Side-chain edits to a minibinder for a SAM-dependent methyltransferase

The target is a SAM-dependent methyltransferase from Pseudomonadota.

Target sequence: MRGFDPSEEMLDYCRKACSARSLEGRLSRQTFESFSYDASFAAIVVPLGSFQLTTDVAAAKAVLHRFFDHLAPDGRLMIDLDAIGGFLGEGGRVRSWTTEDGDLLTLTDTRVSTDYVAQTTVTHLRYELWKDTKLADTELELFSLRWWGVEEFAMALREAGFVDVVISGDYRYSEALAKGCETISFEARRPQ

Starting binder sequence: MSEIEELLEKLRKYLKEVLDEDYDEVIEKIIEILYEPEKLGKSSGRGLVILIEKDPEIVEILES

The two are predicted to dock like this:
Amino acid sequence: MRGFDPSEEMLDYCRKACSARSLEGRLSRQTFESFSYDASFAAIVVPLGSFQLTTDVAAAKAVLHRFFDHLAPDGRLMIDLDAIGGFLGEGGRVRSWTTEDGDLLTLTDTRVSTDYVAQTTVTHLRYELWKDTKLADTELELFSLRWWGVEEFAMALREAGFVDVVISGDYRYSEALAKGCETISFEARRPQ
Amino acid sequence: MSEIEELLEKLRKYLKEVLDEDYDEVIEKIIEILYEPEKLGKSSGRGLVILIEKDPEIVEILES
């Protein structure tokens, strides 16, 4: 198994998780637009909305072609997308955790723009670390996503050469999509 | 079970349907990778792509 993630912290974590399984050194710092491997793979998995981070449509479509080129004949692609309902809601979300030392870590996301023509959102992710009720550290991350229509994405997959597109809601394999589903998963195949 | 743990259990079952062969060890590794960053509260706004090799290459990995 090989994986890539542009975050240096995520790469370090993945290396630790892989070292006991003889997978060490198969993770690399590459981007969706620039990755390259000499091998053809049996499957490619892009989980939990990761593909939506590529907000330029032409770039996103080029990434799909790159996935196709890296798959062996009969190879499979699996991509998760967030359902459009999650992009249309305006409710901010606050998540919190208590560390082992009793500190409080919070994450507040704030939707600061929605562009219905480009189909993009910009969200502020504000991290706060609290020690003894005092703010000890904070970080702000700008977070952009592009949503896809279900048929829009299926068409993009077929344009890249994929066949046998199977669409699933909330990980219920091949069942009809419920209008309230939150995750839409696409399985597609590179033809023989 | 937290919301993220429930989501990852559903993802595990889904991946077992998608993959033609018994990739149970690979699937478990995928779940493990996804779980730990979320558990630690680190930002997961960065993409992850997992590339799964063919069986002959997987056998080579198991022997090393």

Every structure and binding outcome here is a computed prediction, and none has been measured.

The first mutant, I50F with L51N, likely leaves complex formation unaffected. Both positions lie in the binder's first strand and keep their backbone hydrogen bonds to the target's V45 and R2. F50 adds contact with the target's P47, while the small, polar N51 gives up the target's Y37 and I44. Gain and loss may offset each other, and the starting sequence remains the working design.

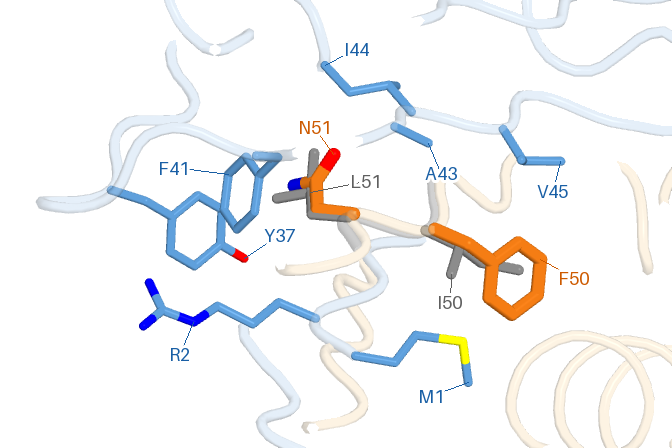
I50F and L51N near the target's R2, Y37, I44 and V45, with old side chains gray, new ones orange and target residues blue. These views use one predicted model apiece and draw its polar contacts as dashes; the text goes by what most predictions agree on, which may be fewer bonds.

Relative to the working design, E36D with L40D makes an equivalent predicted binder. In the second helix, the shorter D36 loses glutamate's hydrogen bond and packing with the target's Y13, and D40 replaces a leucine that hardly reached the target. The binder repositions and its R46 gains a salt bridge to the target's D82, which may compensate. Neither edit is kept.

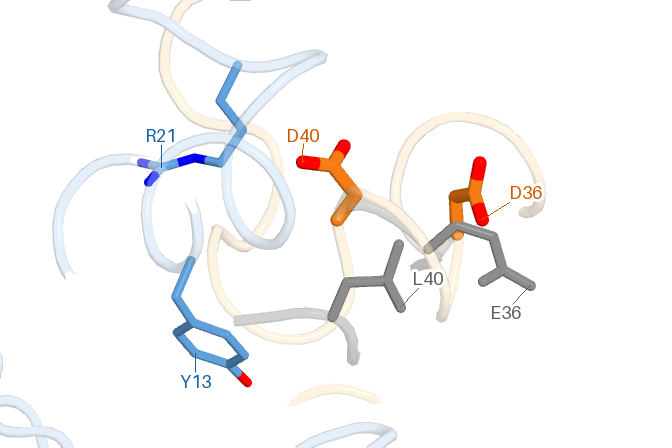
E36D and L40D with the target's Y13 and R21.

L11F with E36W appears to have no effect on predicted binding. In the first helix, F11 keeps the target's Y171 and extends to its P47 and M78, but the binder's L15 loses M78. W36 lies against the target's Y13 without the former hydrogen bond. Both sites seem to have room for an aromatic ring, yet the pair brings no net gain and is set aside.

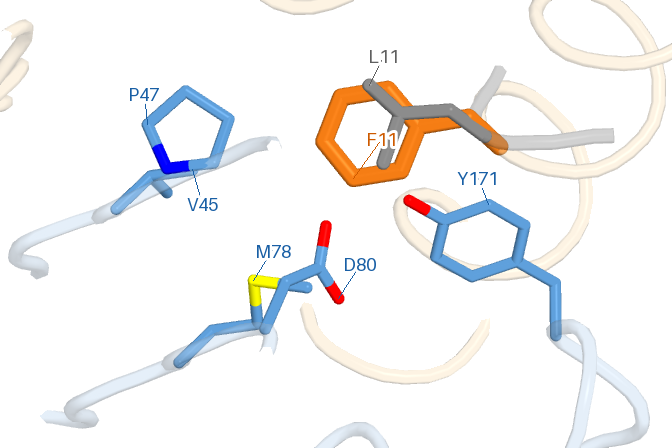
L11F among the target's P47, M78 and Y171.

With E17S present, the binder's hold on the target is expected to loosen sharply, and no reliable complex emerges. The glutamate, in the first helix, rests against the target's Y173. Serine is probably too short to cover that ring and is also a poorer helix former. E17 stays.

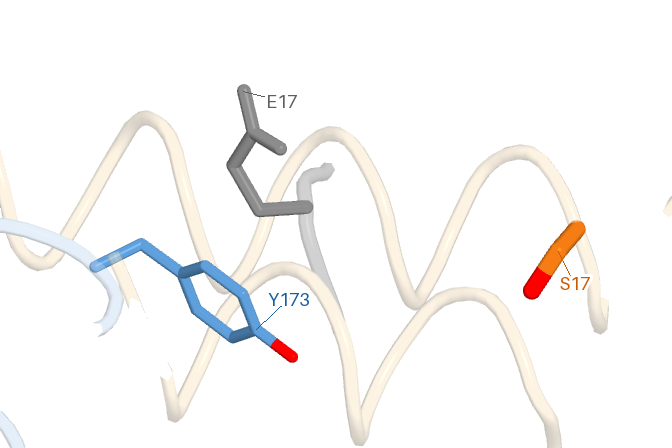
E17S beside the target's Y173, with the mutant overlaid on the earlier design's pose.

Our model suggests that K10A with L11V greatly hinders recognition of the target, leaving the binder without a convincing placement. Both original residues touch the target's Y171, lysine presumably through its long carbon chain. Shortening both would strip much of the cover from that ring, though the two effects cannot be separated. The mutant is dropped.

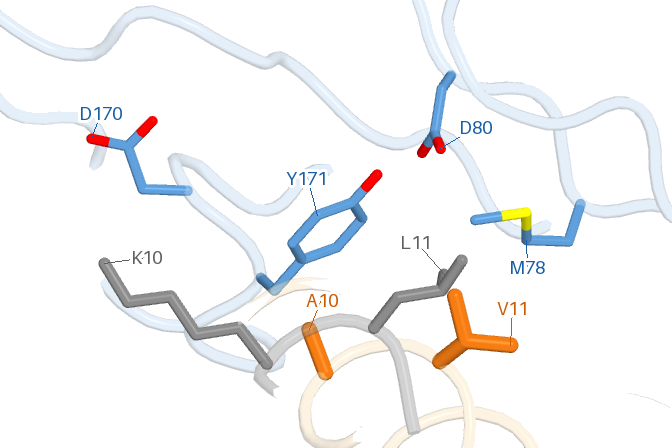
K10A and L11V near the target's M78 and Y171, with the mutant superposed on the earlier design's pose.

The next mutant carries L15M, and is predicted to bind far less readily, with no dependable binding mode. L15, in the first helix, sits against the target's V45 and M78. Methionine is also hydrophobic, so the contacts do not explain so large a loss, although leucine's branched shape may matter. Leucine is retained.

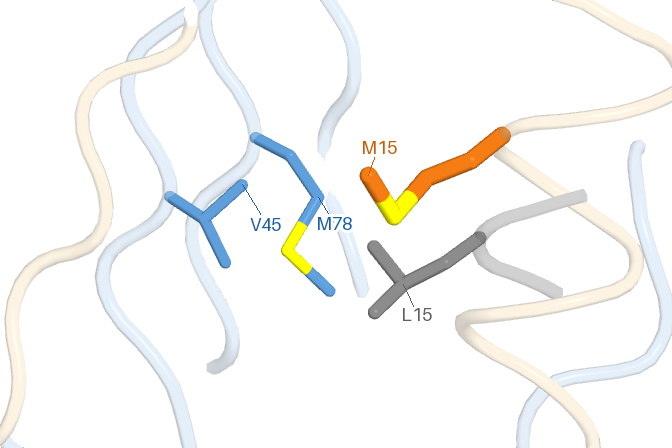
L15M by the target's V45 and M78, with the mutant placed in the earlier design's pose.

K10L with L51E likely disfavors complex formation severely, and the complex cannot be modelled with confidence. K10L changes a contact with the target's Y171, while L51E puts a charge where leucine meets the target's Y37, F41 and I44. Neutral asparagine was tolerated at 51 alongside I50F, so burying a carboxylate could be the cost, but K10L may be equally responsible. Both are discarded.

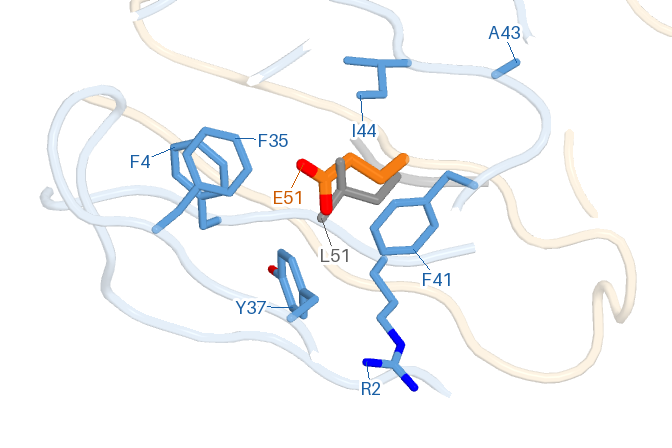
L51E among the target's R2, Y37, F41 and I44.

Compared with the working design, I30W with I52E gives a poorer predicted binder. W30, in the second helix, touches the target's M1 as isoleucine did. E52 preserves the first strand's backbone bonds to the target's A42 and A43, but trades side-chain contact with A43 for M1, and the binder settles differently. Either the added bulk or a charge on this nonpolar surface could be at fault, and neither edit is adopted.

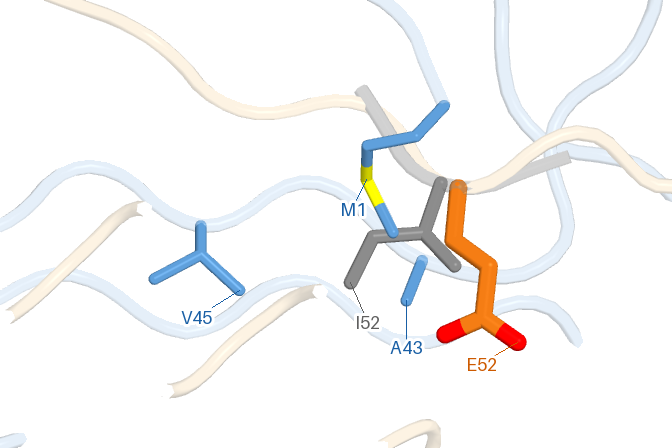
I52E next to the target's M1, A43 and V45.

E17I with K54L appears to leave predicted binding about where it was. I17 still meets the target's Y173, and L54, in the loop after the first strand, adds the target's F41 to its contacts with A42 and A72 as the binder shifts. Set beside the serine result, this suggests that position 17 needs enough carbon against the tyrosine more than it needs a charge. The working design is unchanged.

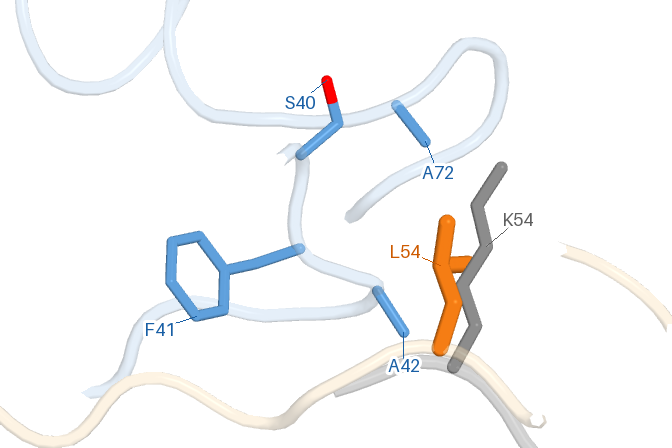
K54L near the target's F41, A42 and A72.

Once E63L is present, the binder's hold is predicted to tighten. The glutamate, in the second strand, had no stable contact. Leucine reaches the target's M10 and L11, and its backbone hydrogen-bonds to the target's S28 and Q30. As the binder repositions, its V59 pairs with the target's R26 and its E60 meets the target's Y37 and F41. A nonpolar side chain probably lets this strand settle along the target's own strand, where a carboxylate would face hydrophobic residues. This mutant becomes the working design.

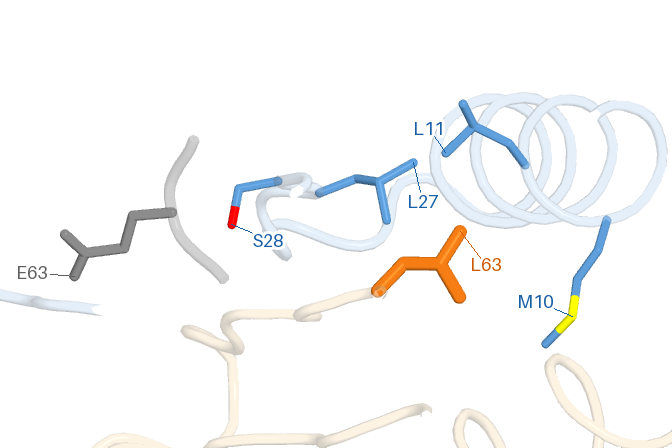
E63L with the target's M10, L11, L27 and S28, with the old binder overlaid on the new pose.

The model suggests that K42L with S64Q strongly hinders recognition, and it finds no trustworthy arrangement of the two chains. K42, a loop residue, forms a salt bridge with the target's E9 that leucine cannot make. The terminal S64 lies against the target's F32, where glutamine may be too large. Either could account for the loss, and both edits are rejected.

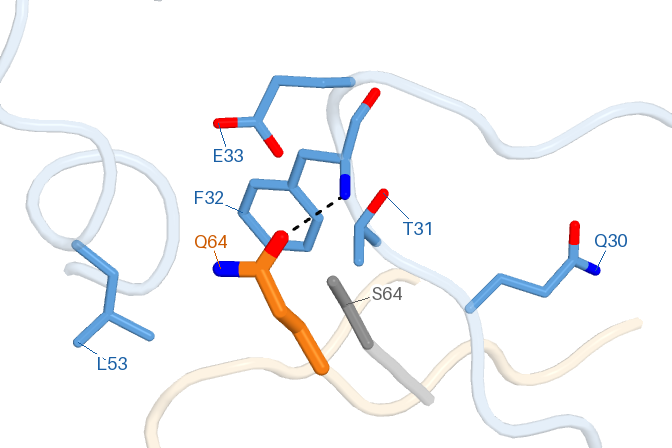
S64Q near the target's Q30, T31 and F32.

With V18N and E36D, the binder is expected to bind much less readily, and its position becomes uncertain. V18, in the first helix, touches the target's Y173 and E187 and makes a backbone hydrogen bond to the target's R76. E36 touches the target's Y13. Since D36 was tolerated earlier, suspicion falls on the polar, helix-disfavoring asparagine, although that comparison involves another background and partner edit. Neither goes forward.

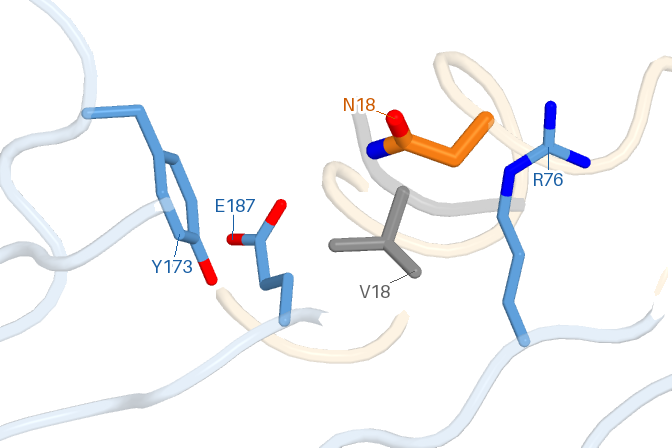
V18N among the target's R76, Y173 and E187.

K10L with I61L likely weighs heavily against complex formation, giving no credible docked structure. I61 touches the target's L27 and pairs by its backbone with the target's R26 and S28, and leucine, lacking isoleucine's beta branch, may suit a strand less well. However, every mutant that replaces K10 over the target's Y171 has fared very poorly, always with a second edit that confounds the reading. Both original residues stay.

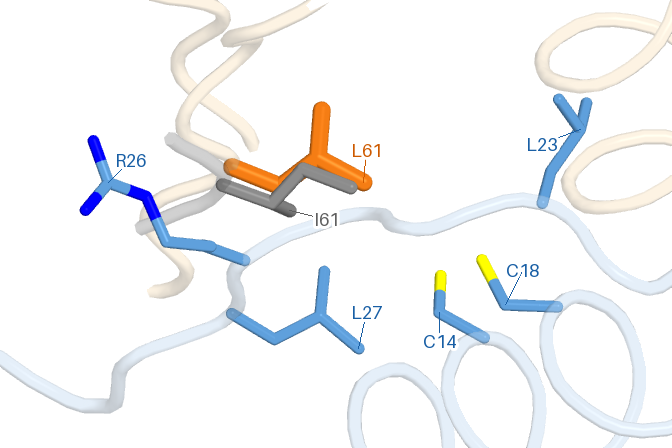
I61L near the target's C14, C18 and L27.

Against the working design, E38D with I50H makes a weaker predicted binder. Position 38, in the second helix, only grazes the target before and after. H50 keeps its backbone bond to the target's V45 and reaches P47, as F50 did, but the binder shifts and its E36 and P37 leave the target's Y13. Histidine's polarity may suit this nonpolar patch poorly, though aspartate could also unsettle the helix. The pair is not kept.

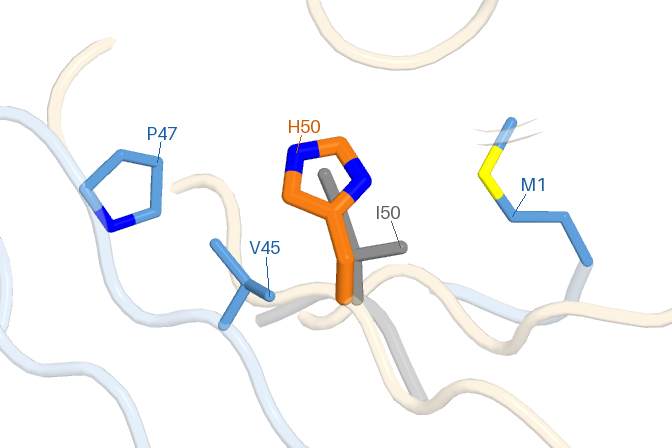
I50H beside the target's M1, V45 and P47.

E36I with V59F appears to improve predicted binding. Where glutamate touched only the target's Y13, I36 contacts M10, Y13 and C14 along that target helix. F59 retains the backbone bond to the target's R26 and lays its ring against the target's L23 and G25. The binder's L40 also gains the target's E9 and Y13, while its K42 loses contact with E9. Both edits add nonpolar contact, so either or both may supply the benefit, and both join the working design.

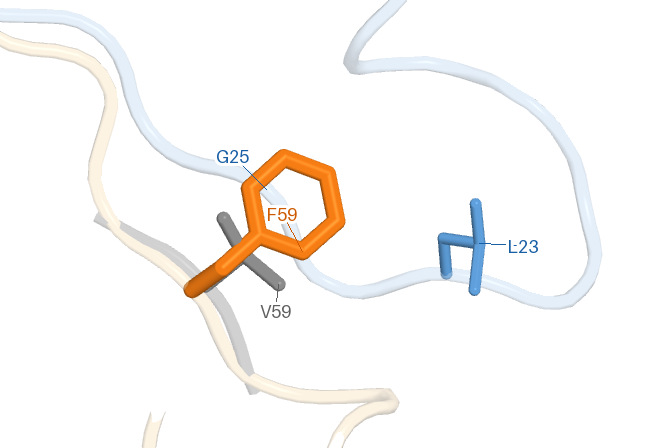
V59F against the target's L23 and G25.

Provided L15V and F59Y are present, the modelled hold loosens greatly. The shorter V15 keeps the target's M78 but no longer reaches V45. Y59 still touches the target's L23, yet loses G25 and the backbone bond to R26, perhaps because its hydroxyl displaces the strand. Two separate parts of the interface suffer at once, so the blame cannot be divided. L15 and F59 remain.

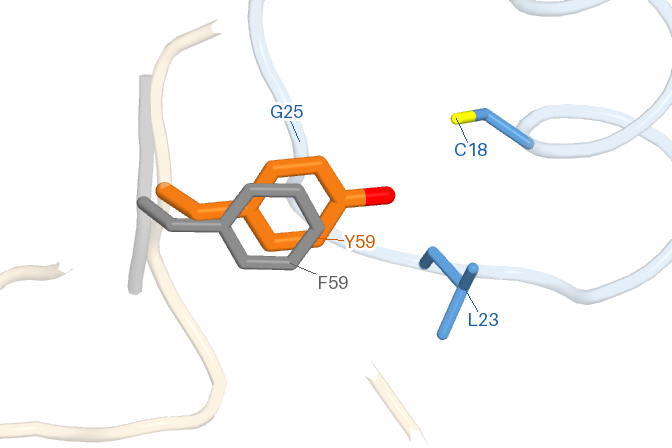
F59Y near the target's C18, L23 and G25.

Our model suggests that L48V with K54E enhances recognition of the target. V48 makes the same backbone hydrogen bond to the target's S50 as leucine, and E54, like lysine, only brushes the target's A42. The binder's L63 even loses the target's L11, so the contacts do not explain the gain. Valine's preference for strands or the charge reversal could contribute. Both edits are carried forward.

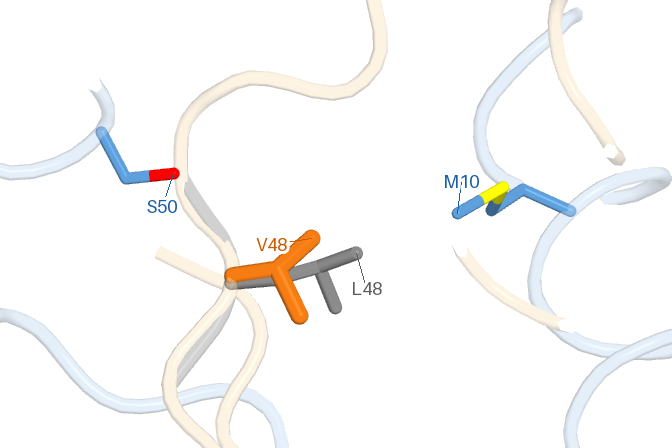
L48V with the target's M10 and S50.

Carrying L15Y and L51F, the binder is predicted to bind less readily. Y15 touches the target's M78 as well as V45, and F51 adds the target's F35 to Y37, F41 and I44, while the binder's L7 loses the target's L48. The larger rings may crowd sites that leucine already fits, so that extra contact brings no benefit. Neither edit is kept.

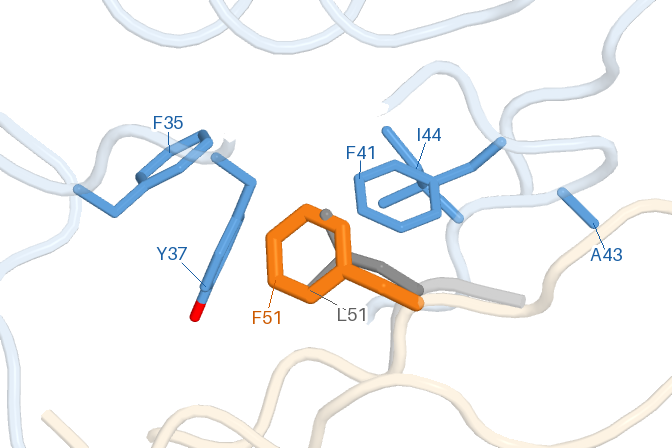
L51F among the target's F35, Y37, F41 and I44.

The best design overall combines E36I, L48V, K54E, V59F and E63L. It is predicted to bind far better than the start, with a confidently modelled interface.

Final binder sequence: MSEIEELLEKLRKYLKEVLDEDYDEVIEKIIEILYIPEKLGKSSGRGVVILIEEDPEIFEILLS

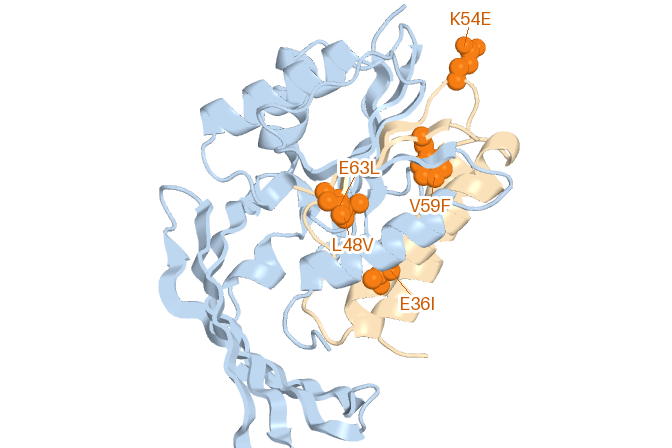
The final complex, with the target pale blue, the binder pale orange and side chains that differ from the start as orange spheres.

The predictions favor a binder that pairs two strands with the target's backbone, one along A42 to V45 and the other along E24 to Q30. In the first, they favor medium-sized nonpolar residues at binder positions 49 to 52. In the second, they favor F59 over the target's L23 and G25, I61 against its L27, and leucine in place of glutamate at 63, the only gain traced to a single edit.

The helices supply complementary packing. The first covers the target's Y171, Y173, M78 and V45, with a preference for keeping K10 and V18, a large hydrophobic residue at 11, leucine at 15, and a side chain larger than serine at 17. The second is favored with isoleucine at 36, against the target's M10, Y13 and C14.

The clearest things to avoid are serine at 17 and methionine at 15, each predicted to be very damaging alone. Paired edits also caution against trimming the cover on the target's Y171, placing acidic residues at binder positions 51 or 52, putting histidine at 50 or tyrosine at 59, and enlarging side chains merely to add contact.